Substitutions in a nanobody designed against a STAS domain

The target is a STAS domain-containing protein from Gammaproteobacteria.

Target sequence: MSISSDLNNNALVIHIEEEFNFHCQAEFRQAYEEKIQSDTSGITIDFLRTRYIDSASLGMMLILREYVGKHCQAQENRIELVNCTRDVIEILRVTNFEKLFLLK

Starting nanobody, numbered sequentially like the target: QVQLVESGGGLVQAGGSLRLSCGASGTIFGIILMGWYRQASGKQRELVASIYFFGLIEYADSVKGRFTISRDNAKNTVYLQMNSLKPEDTAVYYCKAVTLRSARPRRYWGQGTQVTVSS

Here is the predicted structure of the unmutated complex.
């Protein structure tokens, strides 16, 4: 089970695994770094399979946000988070990530 | 559990400066965010500044350029340097901490410290 990503029509979707934690660091970085191009215009993180996130995964999301701001046309404040469970949403809201990402 | 103790509030004239401190103690492992909120009489509590322990800093628009949040990791203490104070900055200032352990977030608040800015 691993993090995967798809780049279609300049939109990147990153699919997170069941537990998004520090063990995912290399896979998460690779999923966007290998595929983001200068004309990439949309970034989405898909939490459909995700039951758990932790403080390391929040940090990894912030690193992605910085990377997007430096490397492509997608706006760092418009990265979409989709298919979050209520528990994941609670963590994102308590940590003010709704000010940094678009919760959908 | 986490206990938060604020200090540094007081009375100051407009244009002056104050530095607030918030020390965290207890079971402080897992704190990922600390910050400052304020509540003026008759108003809702509002975010002033926050600092994530992995580095990101956020400010309310009303304080950008005047207030600076910082952290001393060794002491588990955050500071709010408040410069160019205005009467509308008068409020009770509360420290907040957020822990995240085993995917369970918890919020903690201090007792608050009064800041009064006279004209």
């Amino acid at each position: 089970m691993s993090i995967s990503s798809d780049l279609n029509n300049n939109a990147l979707v990153i699919h997170i695994e069941e537990e998004f934690n520090f063990h995912c660091q290399a896979e998460f970085r690779q999923a966007y770094e290998e595929k983001i191009q200068s004309d990439t215009s949309g970034i989405t993180i898909d939490f459909l399979r995700t039951r758990y996130i932790d403080s390391a995964s929040l940090g990894m999301m912030l690193i992605l946000r910085e990377y997007v701001g430096k490397h492509c046309q997608a706006q760092e404040n418009r990265i979409e988070l989709v298919n979050c469970t209520r528990d994941v949403i609670e963590i994102l809201r308590v940590t003010n990530f709704e000010k940094l990402f678009l919760l959908k | 559990q986490v206990q938060l103790v604020e200090s540094g509030g007081g009375l100051v004239q407009a244009g002056g400066s104050l530095r607030l401190s918030c020390g965290a103690s207890g079971t402080i492992f897992g704190i990922i965010l600390m910050g400052w909120y304020r509540q003026a009489s008759g108003k809702q509590r509002e975010l002033v500044a926050s600092i994530y322990f992995f580095g990101l800093i956020e400010y309310a628009d009303s304080v950008k350029g005047r207030f600076t949040i910082s952290r001393d990791n060794a002491k588990n203490t955050v500071y709010l340097q408040m410069n160019s104070l205005k009467p509308e900055d008068t409020a009770v200032y509360y420290c907040k901490a957020v822990t995240l352990r085993s995917a369970r977030p918890r919020r903690y608040w201090g007792q608050g410290t009064q800041v009064t800015v006279s004209s």

Every structure here is computed, and every statement about binding is a prediction drawn from the modeled interface, with nothing measured.

The first design makes the substitution I32S in the nanobody's CDR1, where the isoleucine packs against target T95. It is predicted to bind worse. The model cannot place the serine variant with confidence, so there are no new contacts to interpret, though a small polar side chain is plausibly a poor stand-in for a nonpolar one here. The starting sequence remains the baseline.

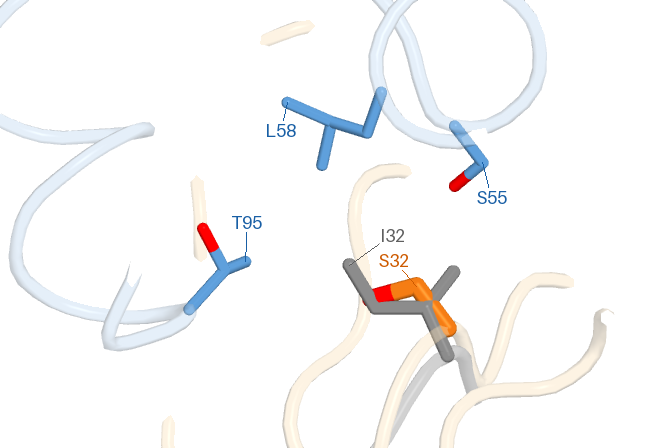
I32S beside target S55, L58 and T95, with the old side chain in gray, the new one in orange and the target's residues in blue. These views use one predicted model apiece and draw its polar contacts as dashes; the text counts only contacts that most of the models share.

In CDR3, R107Q replaces an arginine that lies against target V94. Predicted affinity rises, and this design becomes the baseline. The glutamine only grazes V94, but elsewhere framework Y37 gains a hydrogen bond to target N96, and nanobody E58 comes to rest on target L100. Removing a long, charged side chain from beside the valine may let the whole nanobody settle more favorably.

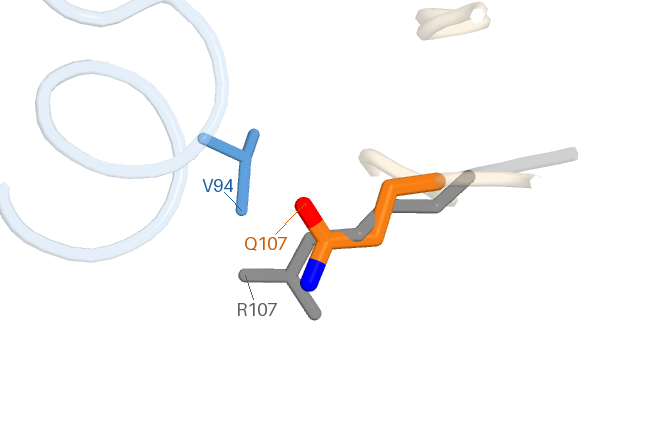
R107Q next to target V94.

A103G removes the methyl group of a CDR3 alanine that touches target Y52. Computed binding is about the same. The glycine sits loosely near target Y52, I53 and I91, which suggests that the methyl contact is worth little. The baseline keeps its alanine.

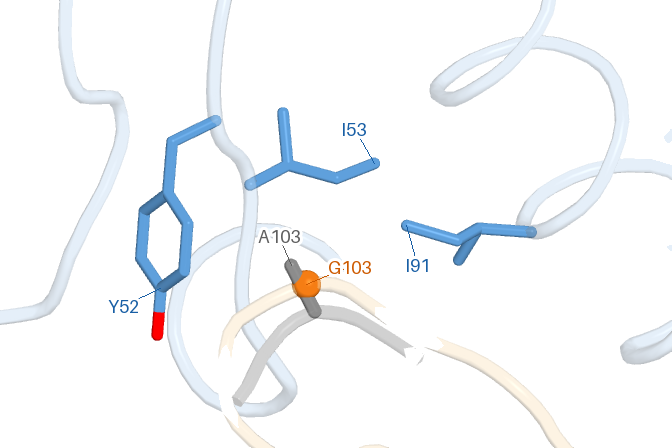
A103G with target Y52, I53 and I91.

E58I changes the CDR2 glutamate that rests on target L100. This design is predicted to bind better and takes over as the baseline. The isoleucine meets the same leucine, and nanobody L56 now packs there too, while nanobody F54 loses its contact with target L58. The likely gain is chemical: a leucine offers nothing to a carboxylate, whereas a branched hydrocarbon can cover it without the cost of pulling a charge away from water.

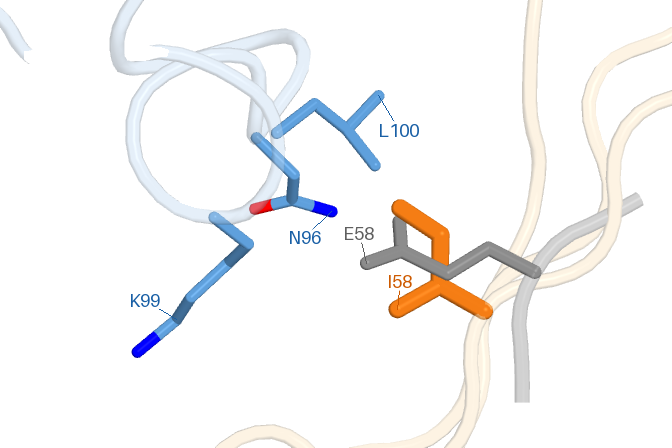
E58I with target N96, K99 and L100.

Back in CDR1, L33A shortens a leucine that packs on target T95. The substitution is expected to hurt, and it is dropped. Alanine makes no persistent contact with the target, and the hydrogen bond from nanobody S50 to target N96 also disappears. The leucine's reach probably both covers T95 and steadies the neighboring part of the interface.

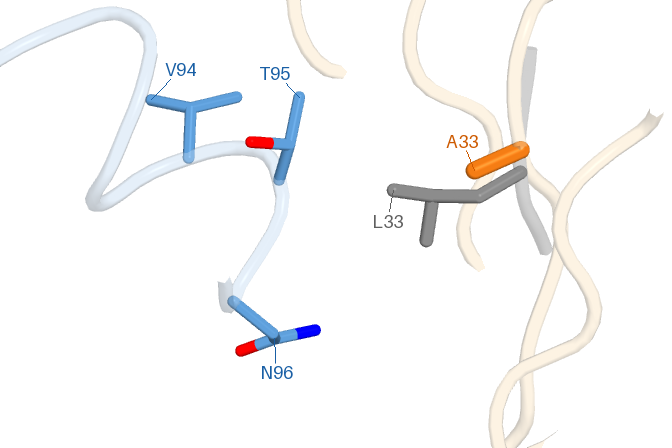
L33A with target V94, T95 and N96.

L56Y puts an aromatic ring in place of the CDR2 leucine that contacts target L62 and L100. Computed binding goes up, so the tyrosine joins Q107 and I58 in the baseline. It packs on L62 and hydrogen-bonds to target R65, although its contact with target L100 drops out in this model and nanobody L100 leaves target S55. A broad ring seems well suited to this exposed face of the helix, but this design alone cannot separate the ring's contribution from the hydroxyl's.

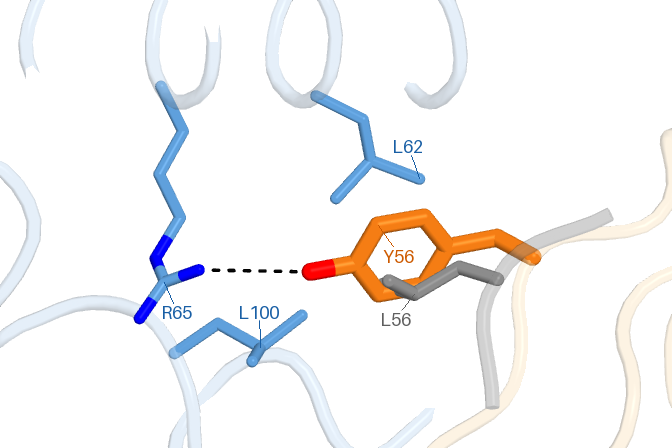
L56Y with target L62, R65 and L100.

The nanobody's own L100, in CDR3, lies against target D54 and I91, and L100F enlarges it. The design ranks worse and is set aside. Phenylalanine keeps those partners and reaches target S55 and L58 as well, so the contacts do not explain the decline. The rigid ring may simply fit this space less comfortably than leucine does.

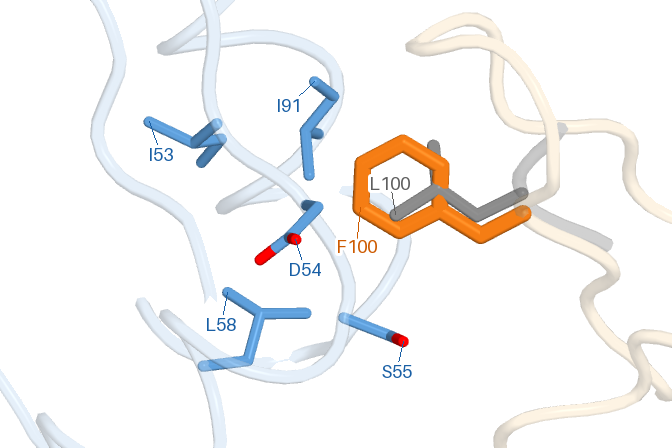
Nanobody L100F with target I53, D54, S55, L58 and I91.

Y56F takes the hydroxyl off the CDR2 tyrosine that packs on target L62 and bonds to R65. Predicted affinity holds level. Phenylalanine gives up the hydrogen bond and packs on both target L62 and L100. That points to the ring as the useful part, with the hydrogen bond either minor or offset by the extra packing. Tyrosine stays in the baseline.

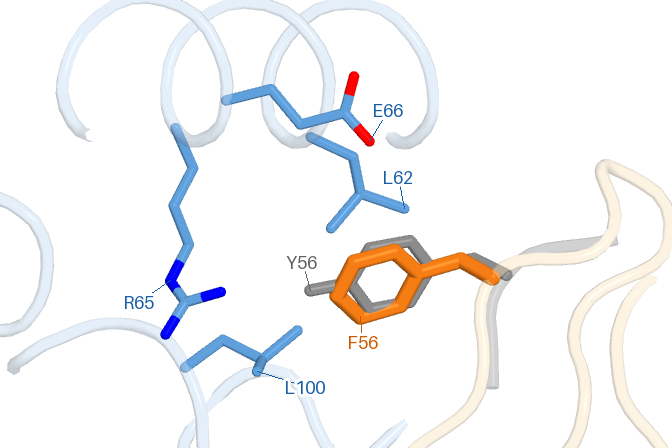
Y56F with target L62, R65, E66 and L100.

S102G alters a CDR3 serine that only brushes target Y52. The design ranks about the same and is not carried forward. Glycine makes glancing contacts with target Y52, I53 and D54, and nanobody L100 regains target S55. The serine side chain appears to contribute little.

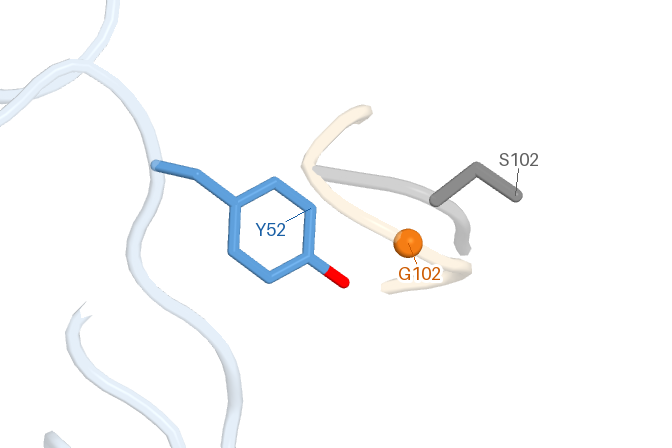
S102G near target Y52.

The nanobody has a Y52 too, in CDR2, where it packs on target T95 and F97 and hydrogen-bonds to the T95 backbone. Y52K swaps it for lysine. This design is predicted to bind far worse, and the baseline is unchanged. The lysine reproduces all of those contacts, while nanobody I32 adds packing on target S55 and nanobody I58 on target N96. Contacts alone therefore miss the problem, which is probably the cost of burying a positive charge beside F97.

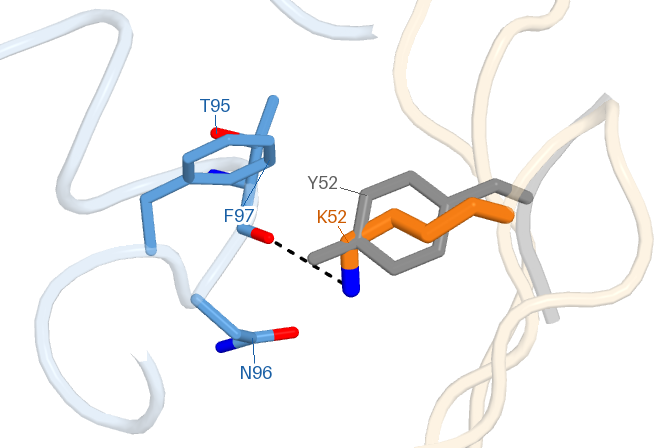
Nanobody Y52K with target T95, N96 and F97.

Nearby in CDR2, S50R replaces a serine that hydrogen-bonds to target N96. Predicted affinity falls, so the serine is kept. Arginine preserves the bond and also packs on N96, but the surroundings suffer. Framework L47 comes off target K99, nanobody K96 loses its hydrogen bond to the backbone of target V94, and nanobody A103 leaves target Y52. The arginine looks too bulky for this spot and may wedge the surfaces apart.

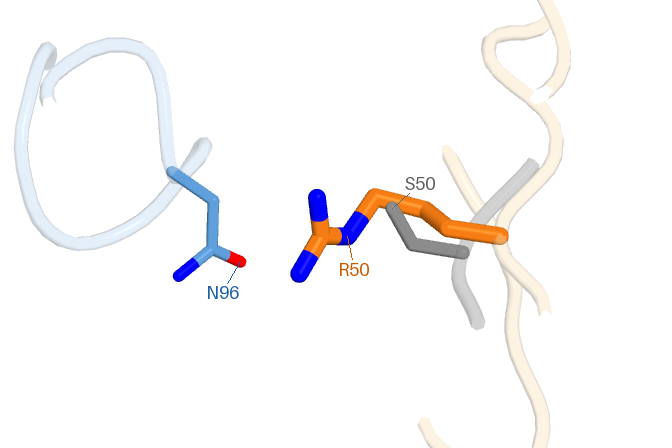
S50R next to target N96.

I32V trims the CDR1 isoleucine, which in the current baseline makes only light contact with target S55, L58 and T95. It is expected to make no real difference, and isoleucine is retained. Valine still grazes S55 and T95, while nanobody A103 slips off target Y52. A slightly smaller side chain seems acceptable here when it remains branched and nonpolar.

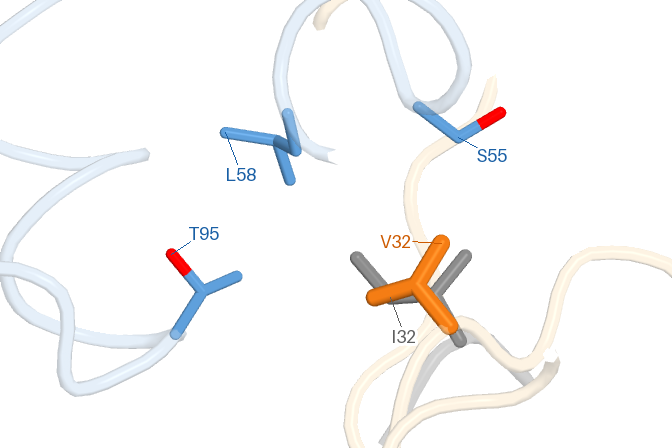
I32V with target S55, L58 and T95.

L33M offers a flexible, unbranched alternative to the CDR1 leucine on target T95. Computed binding is essentially unchanged, and the leucine stays. Methionine packs on T95 just as leucine does. Taken with the alanine result, this suggests that the position needs enough nonpolar length to reach the threonine, with some freedom of shape.

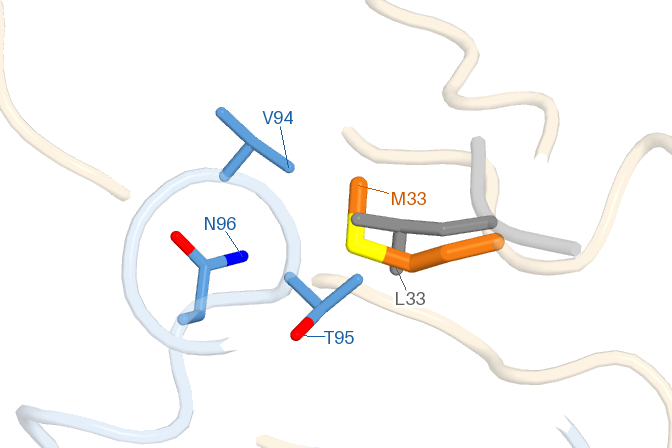
L33M with target V94, T95 and N96.

Y52L returns to the CDR2 tyrosine, with its packing on target T95 and F97 and its bond to the T95 backbone. The design ranks better and becomes the baseline. Leucine keeps the packing without the hydrogen bond, and nanobody I58 gains contact with target N96. Since lysine keeps that bond and fares badly, while leucine loses it and does well, the site appears to care mainly about a well-fitting nonpolar group.

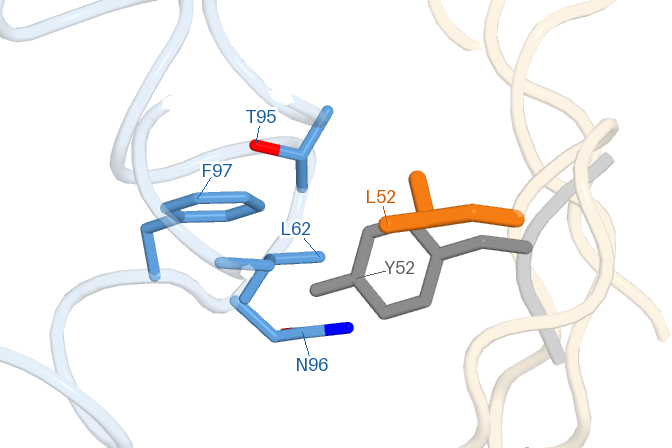
Nanobody Y52L with target L62, T95, N96 and F97.

S102R places a long, charged side chain at a CDR3 serine that now has no lasting contact with the target. Predicted affinity neither rises nor falls appreciably, and the substitution is not kept. The arginine finds no stable partner either, though nanobody I58 picks up target K99. With both glycine and arginine tolerated, this position probably faces mostly solvent.

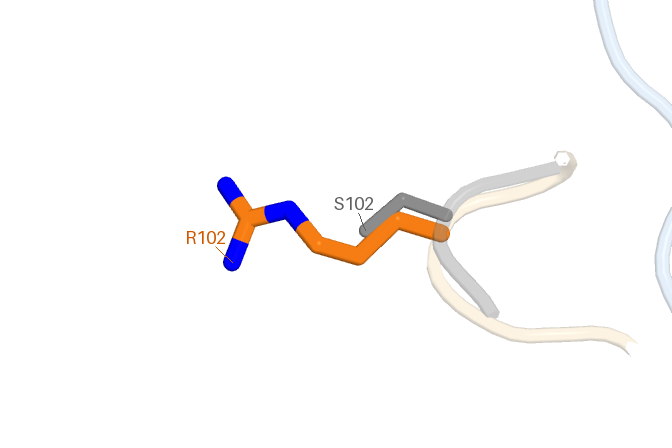
S102R, with no target residue close enough to be drawn.

L100I shifts the branch point of the CDR3 leucine that packs on target D54 and I91. Computed binding goes down, leaving the baseline as it is. Isoleucine holds on to I91 but loses D54, and nanobody L52 comes away from target T95. As phenylalanine is also unfavorable, the preference here seems to be for leucine's particular shape, and hydrophobicity alone is not enough.

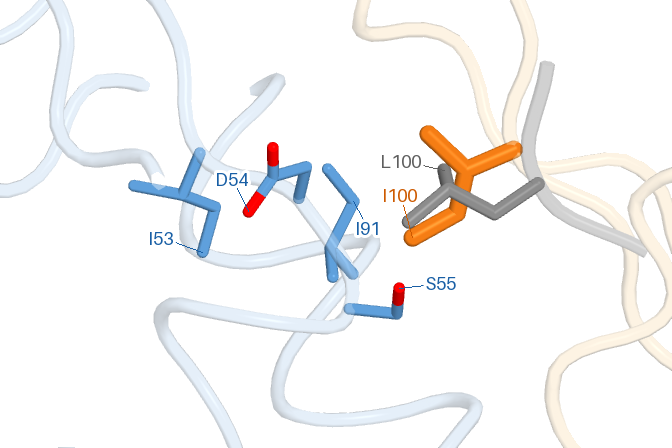
Nanobody L100I with target I53, D54, S55 and I91.

F29S removes a CDR1 ring that has no consistent contact with the target. The design is predicted to bind about equally well and is not adopted. Serine likewise stays clear of the target, while nanobody I32 settles onto target T95. Even a drastic change in size and polarity passes unnoticed, presumably because it lies outside the interface.

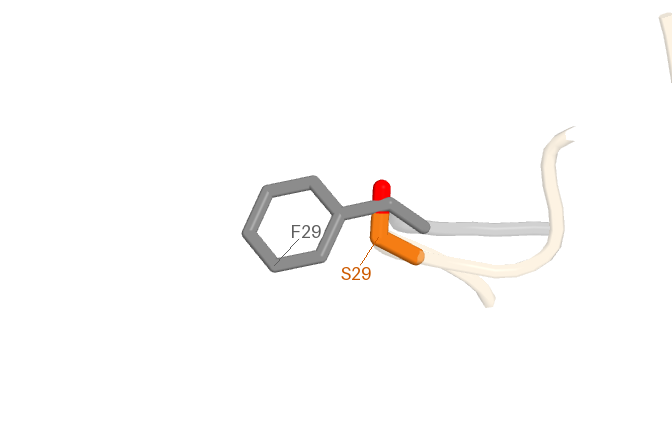
F29S, with no target residue near enough to appear.

Y56F comes up again, now alongside L52, in a baseline whose tyrosine packs on target L62 and L100 and bonds to R65. It again ranks about level, and tyrosine is retained. Phenylalanine keeps both leucine contacts, loses the bond, and nanobody L52 loses contact with target T95. This time no extra packing at position 56 compensates for the hydroxyl, which strengthens the inference that the ring does most of the work.

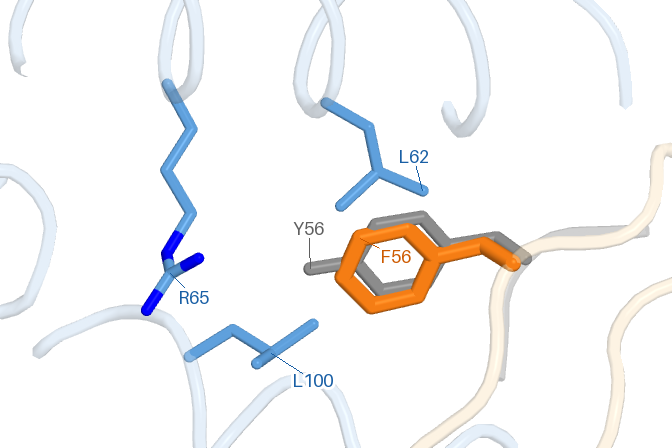
Y56F in the L52 background, with target L62, R65 and L100.

I32N introduces an amide where the CDR1 isoleucine lightly touches target S55, L58 and T95. It is expected to hurt, and the baseline stands. Asparagine hydrogen-bonds to target S55, and nanobody I58 reaches target K99. However, nanobody L52 loses target T95, nanobody V98 loses target V94, and nanobody L100 loses target D54. The new bond apparently comes at the expense of packing elsewhere. With serine also unfavorable and valine neutral, position 32 seems to need a nonpolar side chain despite its light contacts.

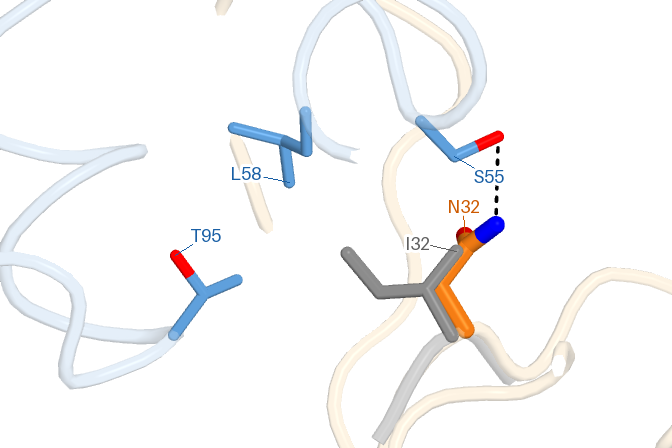
I32N with target S55, L58 and T95.

The best design overall carries Y52L, L56Y, E58I and R107Q. It is predicted to bind far better than the starting nanobody, and its interface is modeled with confidence.

Final sequence: QVQLVESGGGLVQAGGSLRLSCGASGTIFGIILMGWYRQASGKQRELVASILFFGYIIYADSVKGRFTISRDNAKNTVYLQMNSLKPEDTAVYYCKAVTLRSARPRQYWGQGTQVTVSS

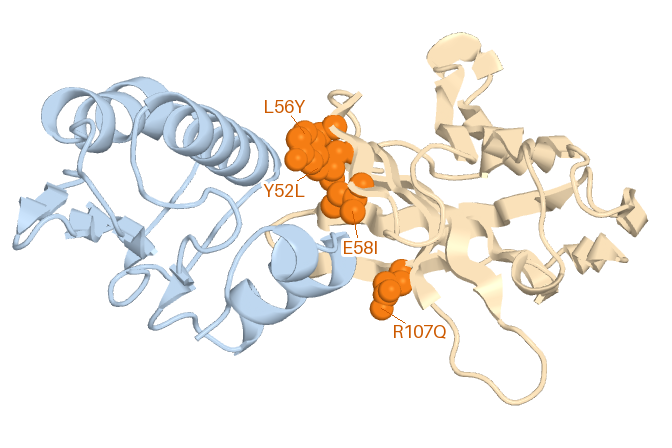
The final complex, with the target in pale blue, the nanobody in pale orange and the side chains that differ from the start as orange spheres.

The predictions favor a nanobody that covers the target's largely nonpolar helical surface with uncharged, well-fitting side chains. CDR2 carries much of this: leucine at 52 against target T95 and F97, an aromatic ring at 56 against target L62 and L100, and isoleucine at 58 against target N96 and L100. Tyrosine and phenylalanine serve about equally at 56. Nanobody F53 on target S55 and F54 on target G59 and L62 extend the patch, although neither is varied here. In CDR1, the models prefer isoleucine or valine at 32 and leucine or methionine at 33.

In CDR3, leucine is favored at 100 against target D54 and I91, and glutamine over arginine at 107 beside target V94. Nanobody V98 and P105, both untested, also pack on V94, with the proline extending to target E90 and I91. The polar contacts center on target N96, which hydrogen-bonds to nanobody Y37 and S50, and on the target V94 backbone, which bonds to nanobody K96. Nanobody positions 29, 102 and 103 tolerate the substitutions tried.

The predictions argue against charged side chains at nanobody positions 52, 58 and 107, a bulky arginine at 50, polar residues at 32, a side chain too short to reach the target at 33, and a ring or a shifted branch at 100. An added hydrogen bond or contact is an unreliable guide on this surface, where the models reward side chains that suit their surroundings and leave the neighboring packing intact.